The binder covers a largely basic surface of the bacterial ferric uptake regulation protein, made up of helices and their adjoining loops, where arginines and lysines lie among polar and hydrophobic side chains. The binder is an 80-residue miniprotein that meets this surface mainly with its second helix and first strand.

Target sequence: MIDMQKMRMTKQRQLILEELQKVTSHPTADEIYHMVRRKMPKISLGTVYRNLEILSSCGVIWKVSVGGTQKRFDGNINPHSHVRCGSCGRVDDVHIKPEKSVNLQAQLLTDYKIIGHHVEFLGICPQCNHSGKEKMS

Starting binder sequence: MRAFLESLGLDEEVIQQLLDEYLDVREYAELLDQPYNVVVEDEYISATANIYLREDGSLYFEMIYEENGKSSHYTYEEPL

The two are predicted to dock like this:
Amino acid sequence: MIDMQKMRMTKQRQLILEELQKVTSHPTADEIYHMVRRKMPKISLGTVYRNLEILSSCGVIWKVSVGGTQKRFDGNINPHSHVRCGSCGRVDDVHIKPEKSVNLQAQLLTDYKIIGHHVEFLGICPQCNHSGKEKMS
Amino acid sequence: MRAFLESLGLDEEVIQQLLDEYLDVREYAELLDQPYNVVVEDEYISATANIYLREDGSLYFEMIYEENGKSSHYTYEEPL
Repeated sequence: MIDMQKMRMTKQRQLILEELQKVTSHPTADEIYHMVRRKMPKISLGTVYRNLEILSSCGVIWKVSVGGTQKRFDGNINPHSHVRCGSCGRVDDVHIKPEKSVNLQAQLLTDYKIIGHHVEFLGICPQCNHSGKEKMS
Repeated sequence: MRAFLESLGLDEEVIQQLLDEYLDVREYAELLDQPYNVVVEDEYISATANIYLREDGSLYFEMIYEENGKSSHYTYEEPL
């Protein structure tokens, strides 16, 4: 369990976390910087990057590597997953409760210190699945 | 460190930002590259600082502070 009681919450760090928690768009560091500057104009991009690294390394937020060259960040402190459409490439959220045992199982199989995991499902989005896959009543 | 920054006559917002970064170096030294370079500025002042953890476990702080076209160089060594 990442222990928030051990992390000192500065005004800068709290604002970054709050802004990130307001969105589901999984913004980049640059996007977060522009969001935060509205309320803290003197903040530098370097400060934003450092705080995002601290927050992600402590497990308060997630670094998301799905579908891009830039890291994206997820402020949802409840782990969740993504689904990618195999046909059009669209990515949506899937709100599955985390399975704590997955990290523990992985820890038994590697010398790495397991700090988390990401799950990406593959599927067919409703628009691409045009065969009328609506649930029958 | 706070008393040191206050002795320089800095605005409270600037003091708080510098202090927050200074304390982060100790807490997160293993996660972040050093020296920990910090920039805090507005239309009147510019503070550019480097902060790093020394071999004896103490923090080292140095800053170039600019105001009204004048530059000053300050250093602070954490007491043992």

All structures and outcomes here are computed, with a prediction model judging each interface in place of an experiment. Every candidate is built from and compared with the current lead, initially the starting binder. Replacements are always in the binder.

## Candidate 1: position 21

Replacing glutamate 21 with aspartate is predicted to be neutral. The shorter acid in the second helix keeps the hydrogen bond to target Thr47 and the salt bridge to Arg50, and also packs against Thr47, while binder Leu32 loses contact with target Glu53. Either acid appears to reach these partners, and glutamate stays.

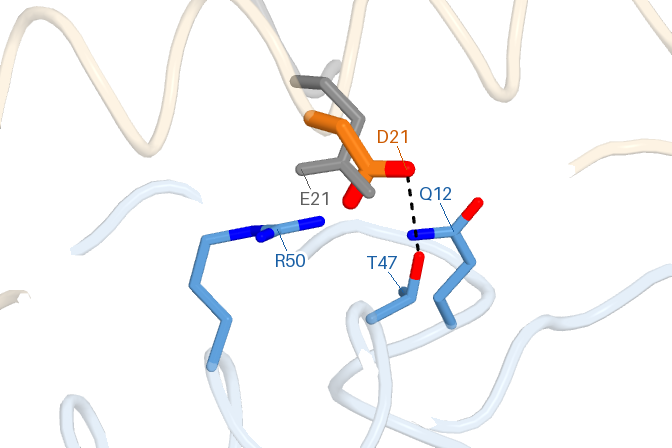
Glutamate 21 to aspartate near target Gln12, Thr47 and Arg50, with the old side chain gray, the new one orange and target residues blue. The close-ups each come from a single predicted structure, whose polar contacts are dashed; the text counts only contacts that most of the models share.

## Candidate 2: position 17

Changing glutamine 17 to methionine is predicted to be beneficial. In the second helix, glutamine only grazes target Gln12 and Lys42, whereas methionine rests against Met40, Lys42 and Ile43. Binder Val14 also gains contact with target Lys42. A flexible, nonpolar side chain probably suits this patch, which includes the lysine's hydrocarbon stem. This candidate becomes the current lead.

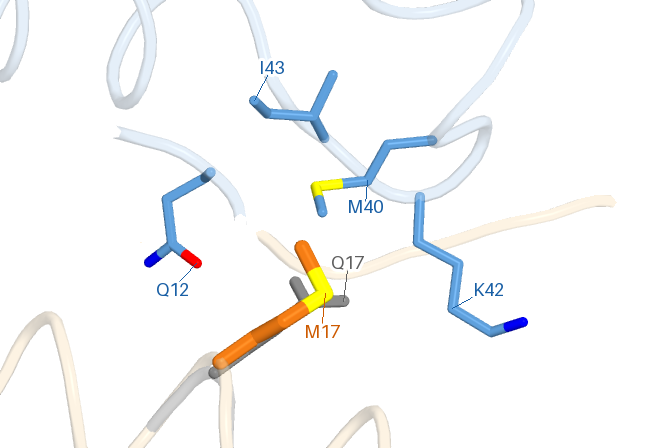
Glutamine 17 to methionine beside target Gln12, Met40, Lys42 and Ile43.

## Candidate 3: position 20

Aspartate 20 to phenylalanine is predicted to be strongly deleterious. The aspartate, also in the second helix, forms a salt bridge with target Arg8 and touches Thr10. With phenylalanine, no reliable binding arrangement emerges, plausibly because a bulky, uncharged ring fits poorly in this polar, basic site. The lead is unchanged.

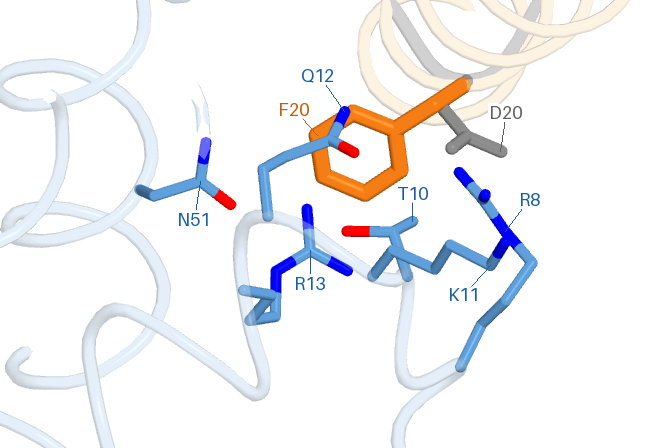
Aspartate 20 to phenylalanine, overlaid on the lead's pose, near target Arg8, Thr10 and Arg13.

## Candidate 4: position 41

For glutamate 41 to glutamine, the predicted effect is neutral. Both residues link the first strand to target Lys42 through a hydrogen bond between backbones, which should not require a charged side chain. The replacement is not adopted.

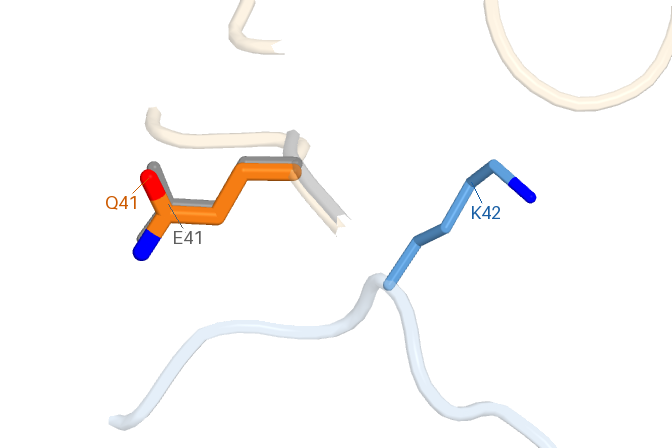
Glutamate 41 to glutamine beside target Lys42.

## Candidate 5: positions 20, 23 and 32

Together, aspartate 20 to phenylalanine, leucine 23 to phenylalanine and leucine 32 to tyrosine are predicted to be strongly deleterious. In the lead, binder Asp20 and Leu23 engage target Arg8, and the loop residue Leu32 lies against target Arg50 and Ile54. The candidate cannot be placed with confidence and is dropped. Phenylalanine 20 has that effect alone, so the other replacements cannot be judged.

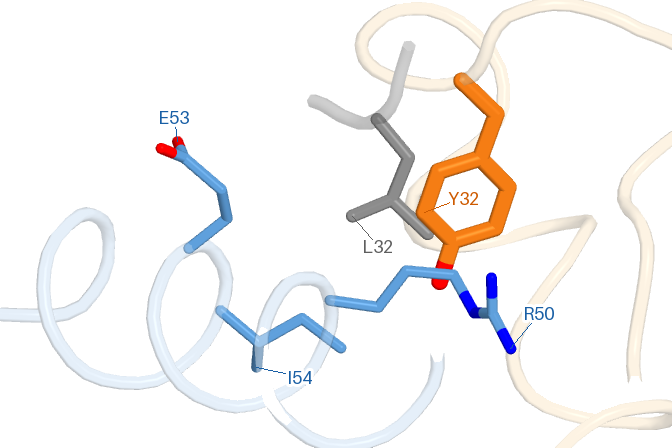
Leucine 32 to tyrosine, overlaid on the lead's pose, near target Arg50, Glu53 and Ile54.

## Candidate 6: position 24

The replacement of aspartate 24 with glutamate is predicted to be strongly deleterious. From the second helix, aspartate pairs with target Arg8 and Arg13 and contacts Ile54. Glutamate keeps the charge, yet gives no dependable model of the complex. Its extra methylene may push the carboxylate out of position between the arginines, so aspartate is retained.

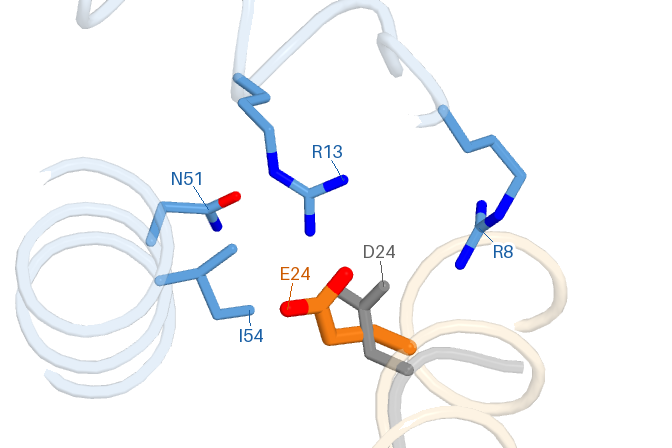
Aspartate 24 to glutamate, overlaid on the lead's pose, near target Arg8, Arg13, Asn51 and Ile54.

## Candidate 7: positions 17, 29 and 48

Combining methionine 17 to tyrosine, alanine 29 to proline and threonine 48 to isoleucine is predicted to be deleterious. Tyrosine keeps methionine's contact with target Ile43 and adds packing and a hydrogen bond at Thr47, but gives up Met40 and Lys42. Binder positions 29 and 48 make no consistent target contact before or after, although proline could disturb the second helix. The cause is unresolved, and none is kept.

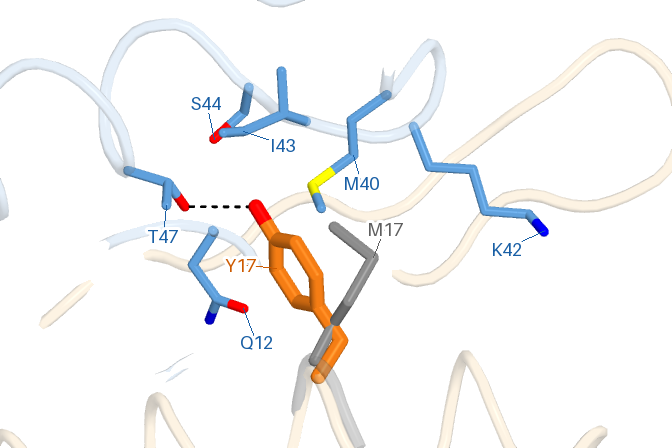
Methionine 17 to tyrosine near target Met40, Lys42, Ile43 and Thr47.

## Candidate 8: positions 13, 24 and 40

A candidate carrying glutamate 13 to glutamine, aspartate 24 to glutamine and valine 40 to tyrosine has a predicted effect that is strongly deleterious. The binder adopts a different pose. Its Gln13 lacks the salt bridge to target Lys42 and merely brushes Ile2, while its Gln24 hydrogen-bonds to target Arg50 instead of pairing with Arg8 and Arg13. Binder Tyr40 loses valine's contact with target Lys42. The missing charges may release the original pose, but no replacement is isolated, and the lead stands.

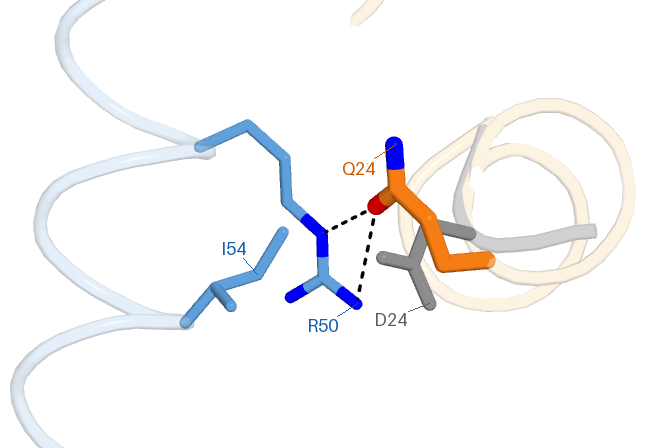
Aspartate 24 to glutamine near target Arg50 and Ile54, with the earlier binder overlaid on the candidate's pose.

## Candidate 9: position 32

Leucine 32 to phenylalanine is predicted to be beneficial. In the loop after the second helix, leucine contacts target Arg50 and Ile54, and phenylalanine extends this to Glu53. The broad ring probably covers the nonpolar parts of these side chains more fully. The gain comes even though binder Glu27 loses its salt bridge to target Arg8. This candidate is now the current lead.

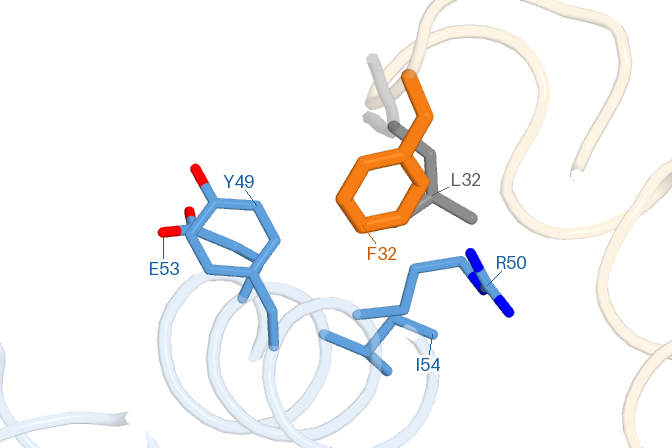
Leucine 32 to phenylalanine near target Tyr49, Arg50, Glu53 and Ile54.

## Candidate 10: positions 16, 17 and 40

Glutamine 16 to glutamate, methionine 17 to glutamate and valine 40 to isoleucine are jointly predicted to be strongly deleterious. Binder Glu17 trades methionine's packing on target Gln12, Met40, Lys42 and Ile43 for hydrogen bonds to Ser44 and Thr47 and packing on Thr47. Position 16, previously without a stable contact, only skims target Lys11 and Gln12, and position 40 leaves target Lys42.

Binder Asp11 takes over the salt bridge to that lysine from Glu13, and binder Val39 loses its hold on target Ser44. The new polar contacts seem a poor exchange, though the replacements cannot be separated. All are discarded.

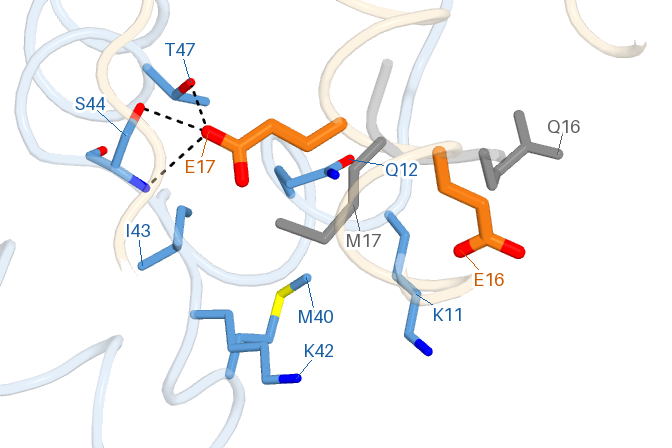
Methionine 17 to glutamate and glutamine 16 to glutamate near target Lys11, Gln12, Lys42, Ser44 and Thr47.

## Candidate 11: positions 23, 27 and 32

The set of leucine 23 to threonine, glutamate 27 to histidine and phenylalanine 32 to leucine is predicted to be strongly deleterious. In the lead, binder Leu23 rests on target Arg8, Glu27 sits just within reach of target Lys6 and Arg8, and Phe32 covers target Arg50, Glu53 and Ile54. The candidate has no trustworthy pose and is set aside. Earlier leads dock with leucine 32, so the changes near target Arg8 probably contribute.

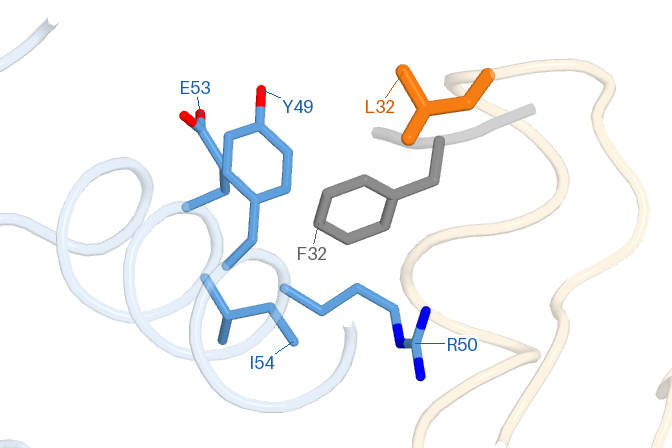
Phenylalanine 32 to leucine, overlaid on the lead's pose, near target Arg50, Glu53 and Ile54.

## Candidate 12: position 45

A neutral outcome is predicted for isoleucine 45 to methionine. Both side chains at this loop position lean against target Lys42, suggesting that either nonpolar shape serves. The lead keeps isoleucine.

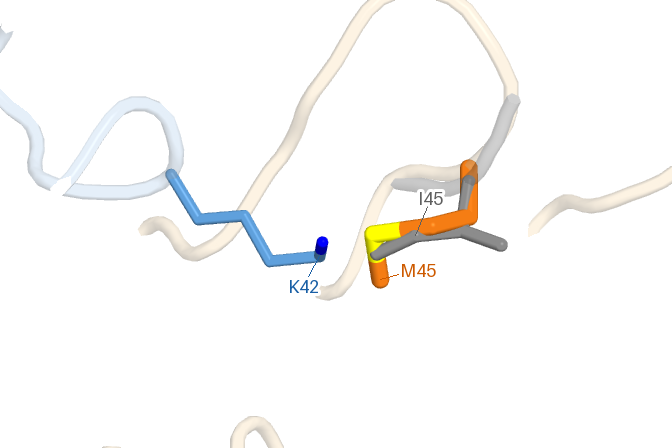
Isoleucine 45 to methionine beside target Lys42.

## Candidate 13: position 36

Exchanging tyrosine 36 for isoleucine is predicted to be neutral. This first-strand residue contacts target Arg50 either way, so the aromatic ring seems dispensable. Elsewhere, binder Asp24 regains contact with target Ile54 and binder Glu27 recovers its salt bridge to target Arg8, while binder Asp20 loses a backbone hydrogen bond to that arginine. The lead is unchanged.

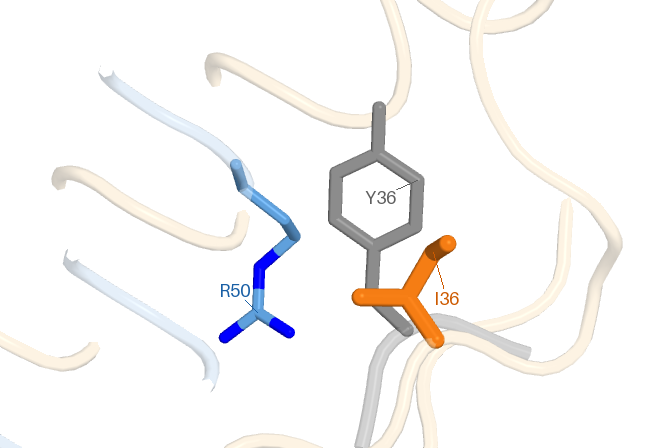
Tyrosine 36 to isoleucine beside target Arg50.

## Candidate 14: positions 23, 24 and 36

Made together, leucine 23 to glutamine, aspartate 24 to leucine and tyrosine 36 to leucine are predicted to be strongly deleterious. The original residues respectively pack against target Arg8, pair with Arg8 and Arg13, and pack against Arg50. No convincing complex remains, and the candidate is dropped. Given the result with glutamate at position 24, losing the aspartate is a likely cause, though it is not isolated here.

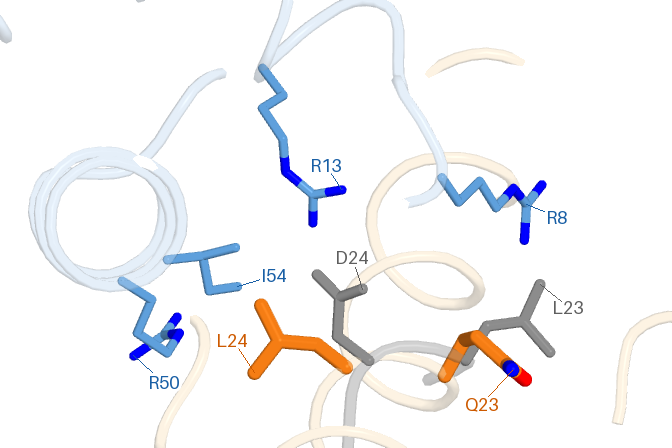
Aspartate 24 to leucine and leucine 23 to glutamine near target Arg8, Arg13, Arg50 and Ile54.

## Candidate 15: position 41

Glutamate 41 to alanine is predicted to be neutral. The backbone hydrogen bond with target Lys42 survives the removal of most of the side chain, again suggesting that the main chain does the work here. The current lead stands.

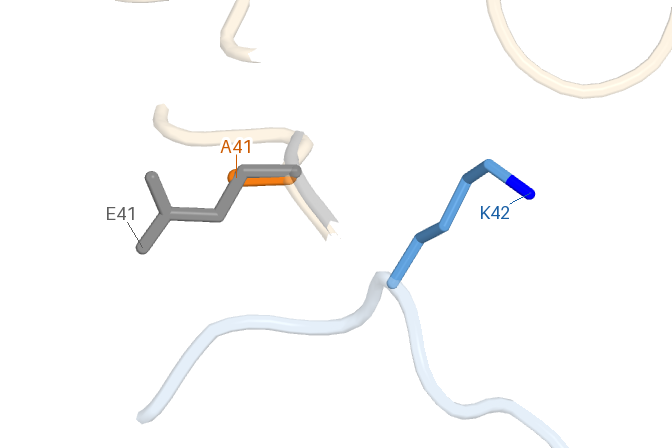
Glutamate 41 to alanine beside target Lys42.

## Candidate 16: positions 21, 28 and 37

For glutamate 21 to leucine, tyrosine 28 to phenylalanine and asparagine 37 to serine, the combined effect is predicted to be strongly deleterious. In the lead, binder Glu21 engages target Thr47 and Arg50, Tyr28 lies against target Ile54, and Asn37 shares a backbone hydrogen bond with target Arg50. The candidate's placement is unreliable, and it is not kept. Leucine cannot reproduce the acid's polar interactions, which may explain this, but the other replacements could also contribute.

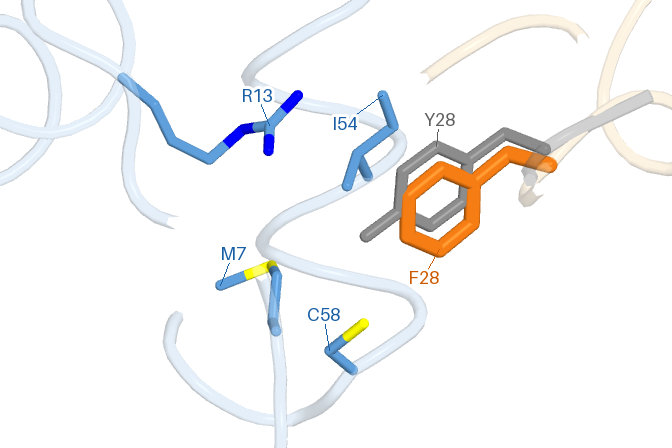
Tyrosine 28 to phenylalanine near target Met7, Arg13, Ile54 and Cys58.

## Candidate 17: position 13

Substituting methionine for glutamate 13 is predicted to be deleterious. The glutamate, early in the second helix, forms a salt bridge with target Lys42, which methionine hardly reaches. This position apparently serves the lysine's charged tip better than its stem, and glutamate stays.

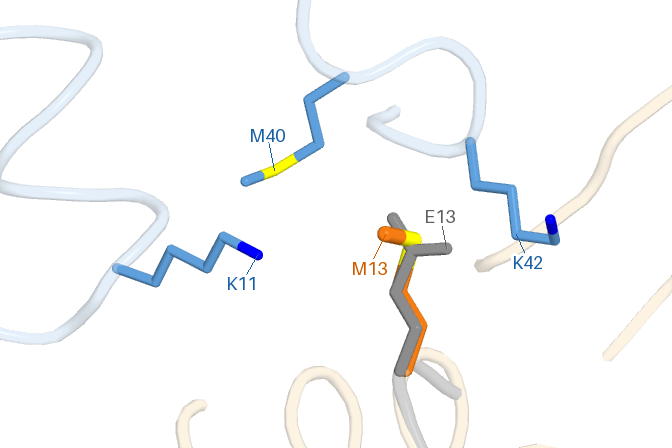
Glutamate 13 to methionine near target Lys11, Met40 and Lys42.

## Candidate 18: positions 36, 39 and 41

In combination, tyrosine 36 to isoleucine, valine 39 to isoleucine and glutamate 41 to alanine are predicted to be beneficial. These first-strand positions keep their respective contacts: packing on target Arg50, packing and a backbone hydrogen bond at Ser44, and the backbone link to Lys42. At target Arg8, binder Glu27 regains its salt bridge and binder Asp20 loses its backbone hydrogen bond, as in candidate 13.

The contacts do not explain the gain. The replacements at 36 and 41 are each neutral alone, which points to isoleucine 39 or a joint effect. All three are carried forward.

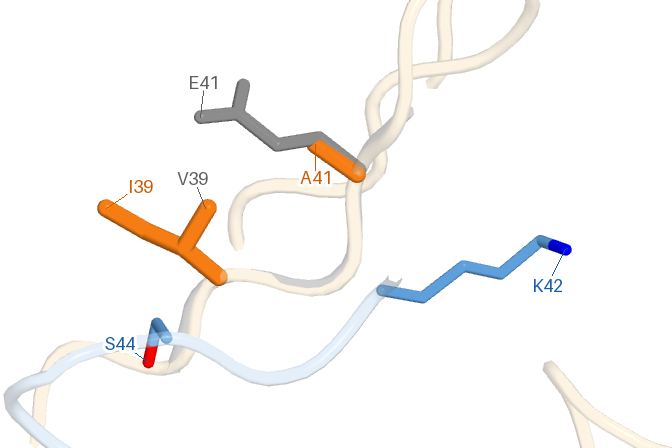
Valine 39 to isoleucine and glutamate 41 to alanine near target Lys42 and Ser44.

## The resulting design

Candidate 18 is the best design overall, with a confidently modelled interface and a large predicted improvement over the start. It differs from the starting binder at Met17, Phe32, Ile36, Ile39 and Ala41.

Final binder sequence: MRAFLESLGLDEEVIQMLLDEYLDVREYAELFDQPINVIVADEYISATANIYLREDGSLYFEMIYEENGKSSHYTYEEPL

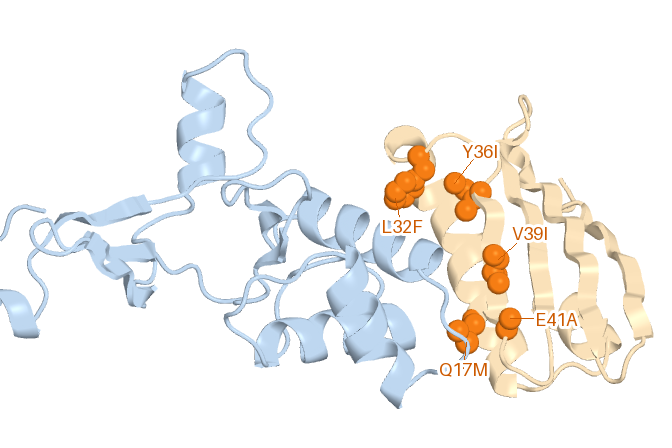
The final complex, with the target pale blue, the binder pale orange and side chains that differ from the start as orange spheres.

The predictions favor a binder whose second helix presents acids to the target's basic residues: Asp24 to target Arg8 and Arg13, Asp20 to target Arg8, Glu13 to target Lys42, and either glutamate or aspartate at 21 to target Thr47 and Arg50. Between and beyond these charges, they favor nonpolar cover, with Met17 on target Met40, Lys42 and Ile43, and Phe32 on target Arg50, Glu53 and Ile54. Binder Leu23 and Tyr28 add packing, although neither is varied alone.

The first strand contributes backbone hydrogen bonds at positions 37, 39 and 41, and the best design has isoleucine at 39 against target Ser44. Binder positions 36, 41 and 45 tolerate the alternatives tried singly. The predictions argue against lengthening the acid at 24, placing a bulky ring at 20 or giving up the charge at 13. Less directly, since the evidence comes from combined replacements, they also discourage uncharged residues at 21 and 24 and an acid or tyrosine at 17.